An antibody meeting a surface of β-strands has two kinds of chemistry to satisfy. Nonpolar side chains on the strands need cover from water, while charged groups and exposed backbone in the neighboring loops need polar partners. The target here is a bacterial polymer-forming cytoskeletal protein, possibly a single domain of it, and the binder is an antibody Fv. Every structure and binding effect described is computed, and none has been measured.

The target sequence is: MKASPRTISIINKGCHLEGNFDFKGYLIVAGTLKGTLNADTVITEEGSTITATITSTFLTVAGAFRGEITTTDTLTLLKTSDVSACIRCGKLIIEEGCTVNGKICALPRRS

The starting Fv, numbered sequentially along each chain, is: VH: QVQLQQPGAELVKPGASVKLSCKASGYIFEGSSIHWVKQRPGHGLEWIGEIKIEDGTTNYNEKIQKKATLTADKSSSTAFMQLSSLTSEDSAVYYCARSHPLPQFDVWGAGTTVTVSS VL: DILLTQSPAILSVSPGERVSFSCRASQSIENQLHWYQQRTNGSPRLLIKYVTLSASGIPSRFSGSGSGTDFTLSINSVESEDIANYYCQQSYDDLLTFGSGTKLEIK

The first variant is heavy-chain I28L/light-chain Y50E. In the starting design, heavy-chain I28 rests against target I93, and the tyrosine covers target I8, I10 and I28. Set against this running best, the variant is predicted to bind far more weakly. The model cannot place it on the target with confidence. A carboxylate facing isoleucines is the likelier cause, although the leucine may contribute.

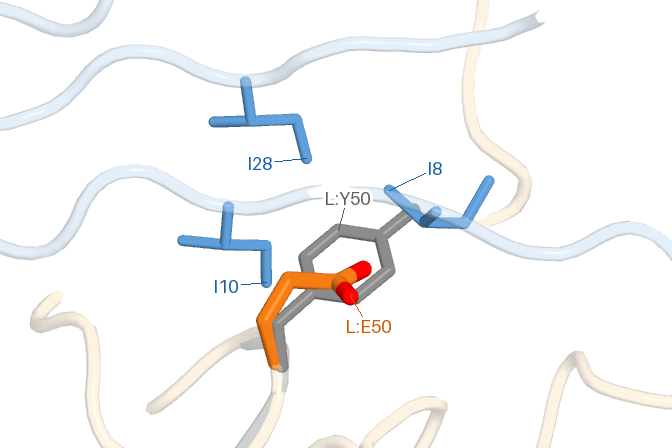
Light-chain Y50E is laid onto the earlier pose beside target I8, I10 and I28, with the old side chain gray, the new one orange and the target blue. Here and below, any dashes link polar atoms that lie close in one sampled model; the text follows the consensus of the predictions, so the two can differ.

In heavy-chain H100L/light-chain S91E, the histidine being replaced grazes target T60 and the serine grazes target R6. The predicted result is no gain and no loss, so neither substitution is kept. The leucine meets target L78, and the glutamate forms a salt bridge and a backbone hydrogen bond with target R6. An exposed ion pair may barely repay the water it displaces.

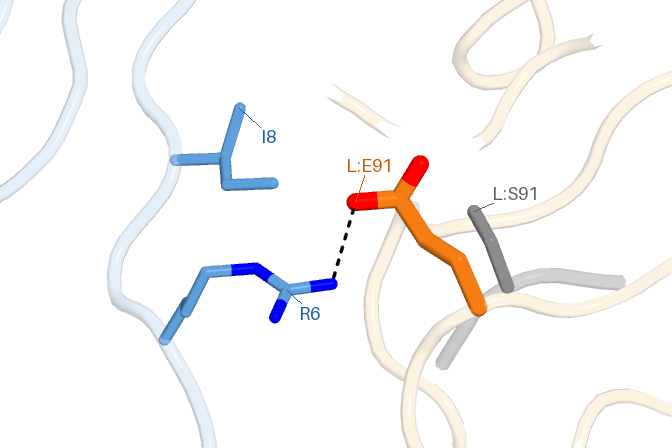
Light-chain S91E is shown with target R6 and I8.

Light-chain E30V/D94F replaces a glutamate with no lasting target contact and an aspartate that brushes target K2 and R6. Compared with the running best, it is predicted to reduce affinity. Neither new side chain finds a partner. Removing acids near the target's basic N-terminus may forfeit some electrostatic attraction.

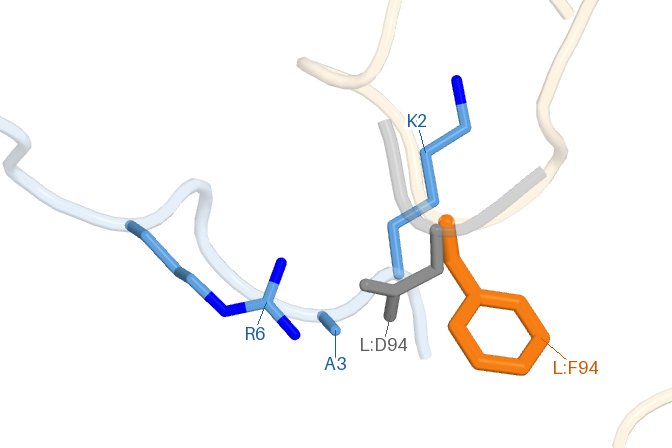
Light-chain D94F is shown with target K2, A3 and R6.

Heavy-chain L102K/light-chain N31G alters a CDR-H3 leucine lying among target I8, Y26, I28 and I43, and a CDR-L1 asparagine hydrogen-bonded to the backbone of target I8. The modelled association is greatly weakened. The lysine retains only target Y26, and the glycine loses the hydrogen bond. A charge in a nonpolar patch and a missing polar anchor could each be costly.

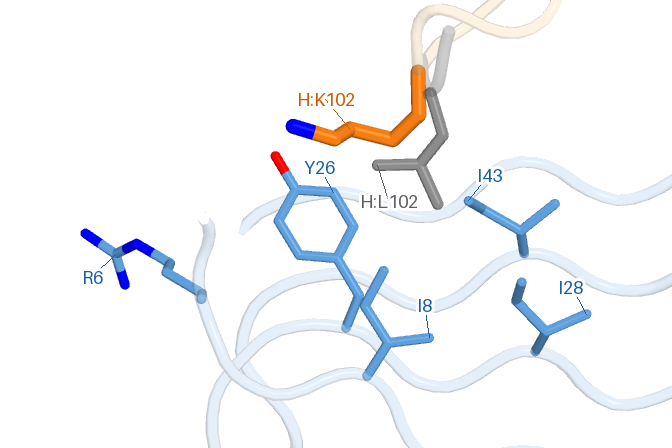
Heavy-chain L102K is shown with target R6, I8, Y26, I28 and I43.

Heavy-chain E54Q/light-chain T52L changes a glutamate salt-bridged to target K91 and a threonine that skims target N12. Its predicted binding is essentially indistinguishable from that of the running best, which stays. The glutamine only grazes target K91, while the leucine settles against target N12. Either the salt bridge is worth little or the new packing offsets its loss.

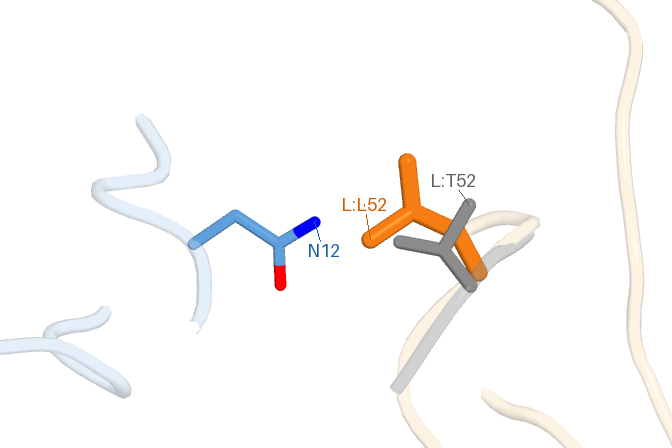
Light-chain T52L is shown with target N12.

In heavy-chain Y27I/P101G, the original tyrosine lightly touches target E95 and the proline lies against target I43. The prediction is a draw, and the variant is set aside. The isoleucine keeps the light touch, while the glycine gives up target I43 and just reaches target Y26. The proline's contact appears dispensable in this pairing.

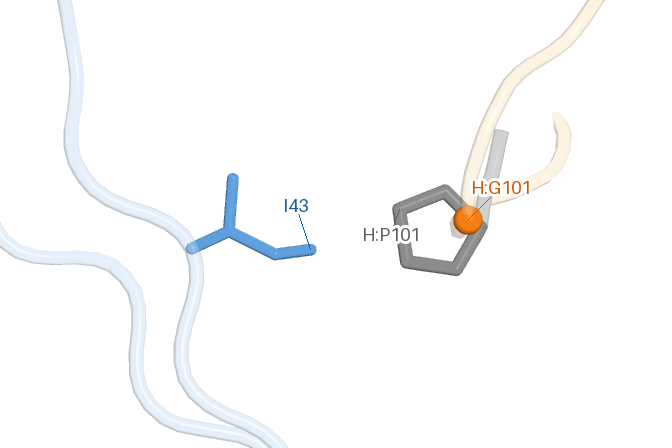
Heavy-chain P101G is shown with target I43.

Heavy-chain I28S with light-chain K49Y/Y50W replaces the isoleucine next to target I93, a framework lysine salt-bridged to target E45, and the tyrosine over target I8, I10 and I28. It is predicted to reduce affinity sharply. No reliable binding geometry emerges. Tryptophan may be too bulky, but the substitutions also remove a charge and a nonpolar side chain. Both variants that lose their pose alter heavy-chain I28 and light-chain Y50 together, so the blame cannot be divided.

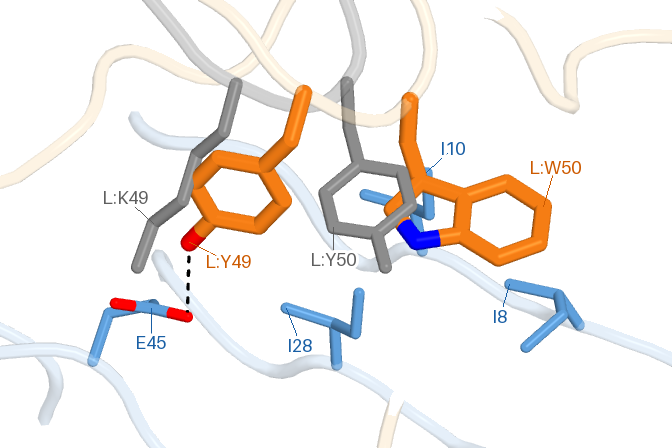
Light-chain K49Y/Y50W is shown with target I8, I10, I28 and E45.

Heavy-chain H100F/light-chain T52V returns to the histidine and threonine that graze target T60 and N12, respectively. The computed association is strengthened, and this variant becomes the running best. The phenylalanine lies against target T60 and T76, the valine still only skims target N12, and light-chain L53 gains contact with target I28. A broad ring may cover the threonine methyl groups better than histidine or the earlier leucine, though the valine could share the credit.

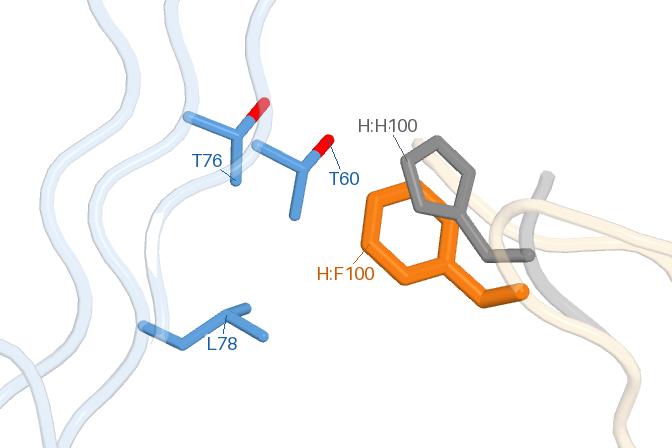
Heavy-chain H100F is shown with target T60, T76 and L78.

Light-chain Q32H/L53I changes a glutamine that hydrogen-bonds to the backbone of target R6 and touches target I8, along with a leucine against target I10 and I28. Its predicted binding is superior to that of the running best, and both substitutions are carried forward. The histidine preserves the glutamine's interactions, while the isoleucine keeps the leucine's and adds target E45. Stiffer side chains may make much the same fit at a lower entropic cost.

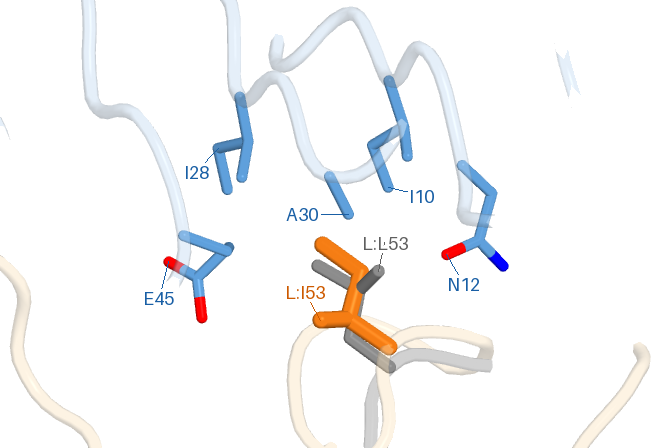
Light-chain L53I is shown with target I10, N12, I28, A30 and E45.

In heavy-chain L102K/light-chain Y50F, the leucine starts against target Y26, I28 and I43, and the tyrosine against target I8 and I28. The variant is expected to bind worse and is dropped. Phenylalanine keeps the tyrosine's contacts, whereas lysine is left with a glancing touch on target Y26. The lysine is therefore the more probable cause.

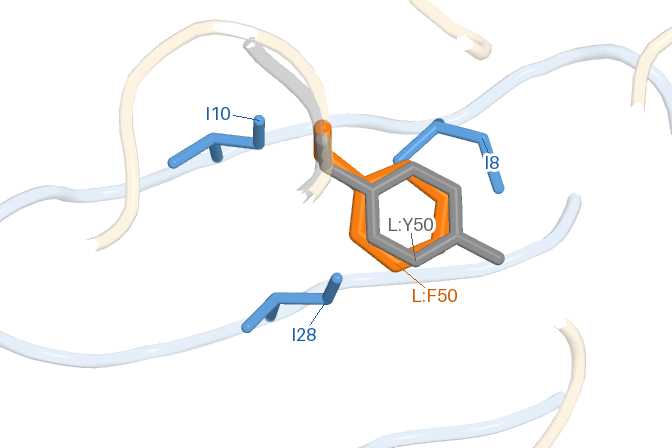
Light-chain Y50F is shown with target I8, I10 and I28.

Heavy-chain L102I/light-chain N31S swaps the same leucine for its isomer and shortens the asparagine bonded to the backbone of target I8. It is predicted to lower affinity. Isoleucine retains target Y26, I28 and I43, but serine makes no lasting contact. The lost hydrogen bond is the visible explanation, although the altered branching could also matter.

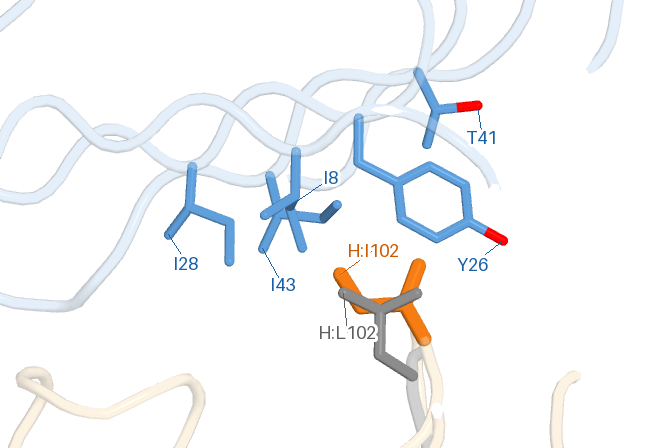
Heavy-chain L102I is shown with target I8, Y26, I28 and I43.

Heavy-chain G26D/F100V replaces a glycine that brushes target K79 and the phenylalanine on target T60 and T76. Relative to the running best, the modelled association is weakened. The aspartate gains a backbone hydrogen bond with target K79 and heavy-chain L102 reaches target R6, but the valine loses touch with the target. It seems too short to do the ring's work.

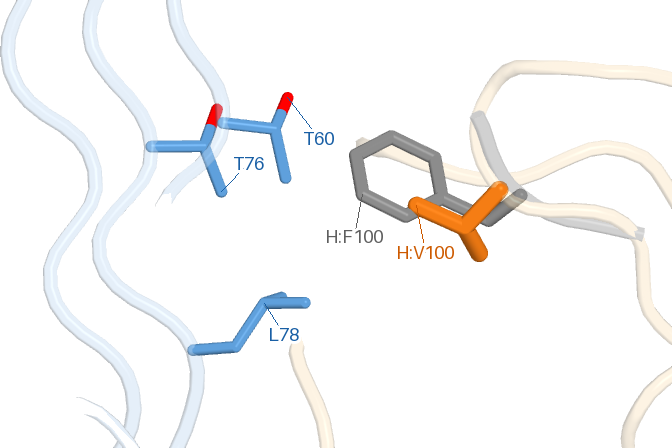
Heavy-chain F100V is shown with target T60, T76 and L78.

Light-chain N31F/S56F/D93L replaces the asparagine bonded to the backbone of target I8, a serine hydrogen-bonded to target E46, and an aspartate with no regular partner. Its predicted binding is inferior. F31 merely grazes target I10, F56 leans on target E46, and L93 brushes target K2. Contacts of heavy-chain I28 with target E95 and light-chain V52 with target I10 also disappear. Nonpolar bulk seems a poor exchange for these hydrogen bonds.

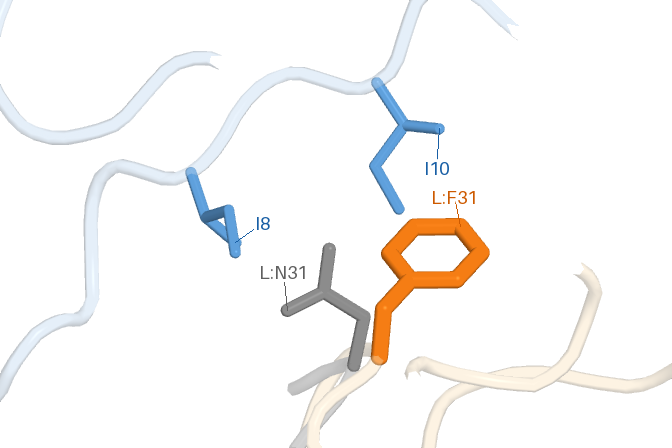
Light-chain N31F is shown with target I8 and I10.

Heavy-chain G31L/S32Y with light-chain A55M enlarges three small residues, none in regular contact with the target. The variant is predicted to bind better and becomes the running best. The leucine meets target T76, the tyrosine skims target L78 and E95, and the methionine brushes target K13. Backbone hydrogen bonds appear between heavy-chain G26 and target K79 and between light-chain S54 and target K13. Heavy-chain L102 gains target R6, while light-chain I53 releases target E45. Filling vacant space at the rim plausibly helps, but no single substitution can be credited.

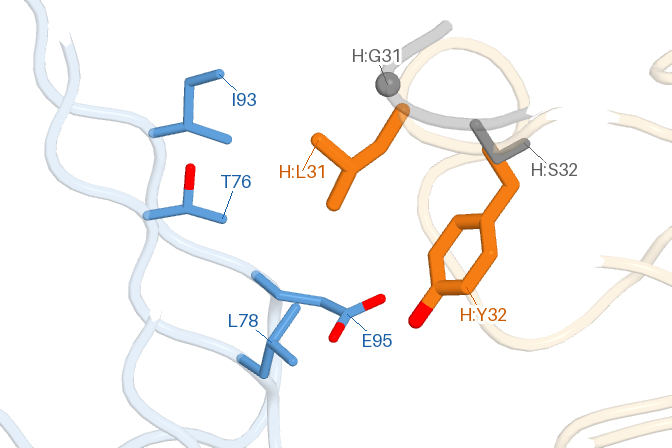
Heavy-chain G31L/S32Y is shown with target T76, L78, I93 and E95.

Heavy-chain Q104D with light-chain H32Q/I53L changes a glutamine that stays clear of the target and reverses two earlier substitutions. The histidine currently engages target R6 and I8, and the isoleucine target I10 and I28. The variant is predicted to preserve affinity, and the running best stands. The aspartate finds no partner, and the restored glutamine keeps the backbone bond to target R6. The leucine adds target N12, and light-chain Y50 regains target I10. Any benefit of stiffer side chains here may thus depend on the surroundings, or be offset by the aspartate.

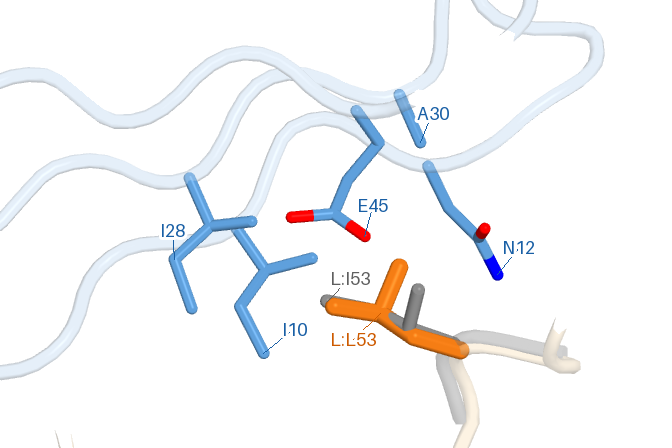
Light-chain I53L is shown with target I10, N12, I28, A30 and E45.

Heavy-chain Y27F/L31I with light-chain D93S alters a tyrosine grazing target E95, the leucine on target T76 and an aspartate grazing target K2. The computed association is about the same, and the variant is not adopted. The phenylalanine still grazes target E95, the isoleucine shifts to target I93, and the serine makes no contact. Heavy-chain Y32 now hydrogen-bonds to target E95. This edge appears to allow alternative arrangements of similar worth.

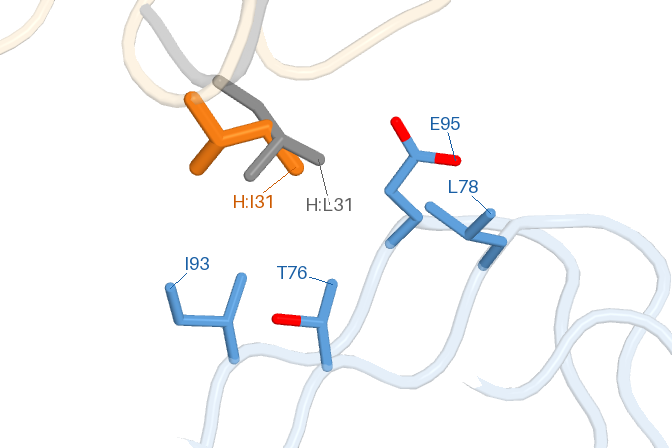
Heavy-chain L31I is shown with target T76, L78, I93 and E95.

Heavy-chain L102E/light-chain D93P replaces the leucine, now against target R6, Y26 and I43, and the aspartate near target K2. Its predicted binding is poorer than that of the running best. The glutamate touches and hydrogen-bonds to target Y26 but abandons the leucine's other partners, and the proline contacts nothing. Light-chain H32 loses its packing against target R6, and light-chain D94 its bond to the backbone of target A3. A negative charge seems no more welcome here than a positive one, though proline may also distort CDR-L3.

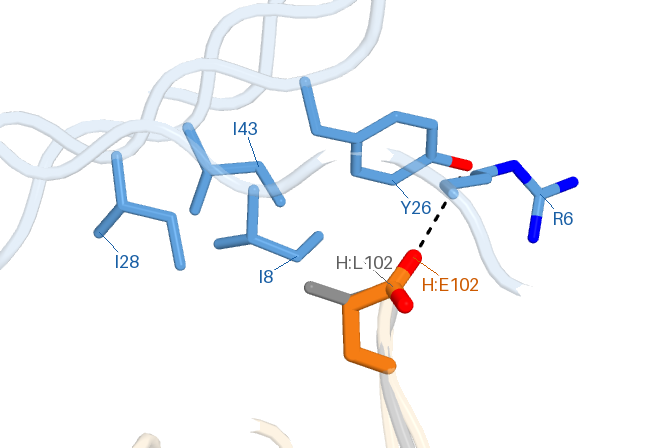
Heavy-chain L102E is shown with target R6, I8, Y26, I28 and I43.

The best design overall carries heavy-chain G31L/S32Y/H100F and light-chain Q32H/T52V/L53I/A55M. It is predicted to bind far better than the starting Fv, with a confidently modelled interface.

Its sequence is: VH: QVQLQQPGAELVKPGASVKLSCKASGYIFELYSIHWVKQRPGHGLEWIGEIKIEDGTTNYNEKIQKKATLTADKSSSTAFMQLSSLTSEDSAVYYCARSFPLPQFDVWGAGTTVTVSS VL: DILLTQSPAILSVSPGERVSFSCRASQSIENHLHWYQQRTNGSPRLLIKYVVISMSGIPSRFSGSGSGTDFTLSINSVESEDIANYYCQQSYDDLLTFGSGTKLEIK

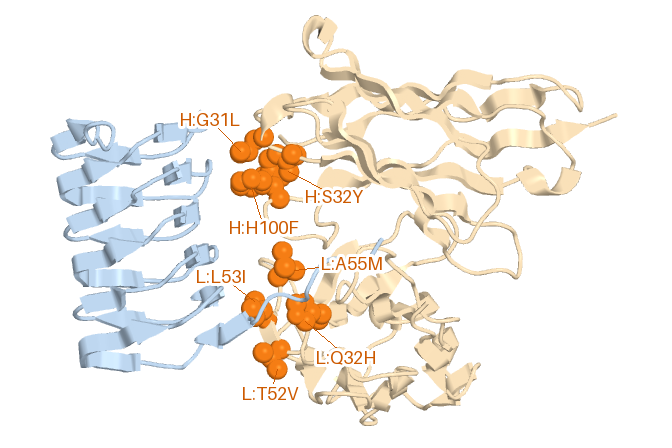
The final complex is shown with the target pale blue, the binder pale orange and the side chains that differ from the start as orange spheres.

The predictions favor a binder that covers target I8, I10, Y26, I28 and I43 with well-fitted nonpolar groups: leucine at heavy-chain 102, a tyrosine-sized ring at light-chain 50, and aliphatic side chains at light-chain 52 and 53. They also favor hydrogen bonds to the backbone of target I8 and R6, from asparagine at light-chain 31 and histidine or glutamine at light-chain 32. Near target T60, T76 and I93, they lean toward aliphatic residues at heavy-chain 28 and 31 and phenylalanine at heavy-chain 100, although that ring is not among the final model's firm contacts.

Light-chain K49, S56 and D94 are best left able to make their polar interactions, whereas the salt bridge from heavy-chain E54 appears negotiable. The changes to avoid are a charge at heavy-chain 102 or light-chain 50, a small side chain at heavy-chain 100, and loss of the asparagine at light-chain 31. Because substitutions always come in groups, each of these preferences remains an inference.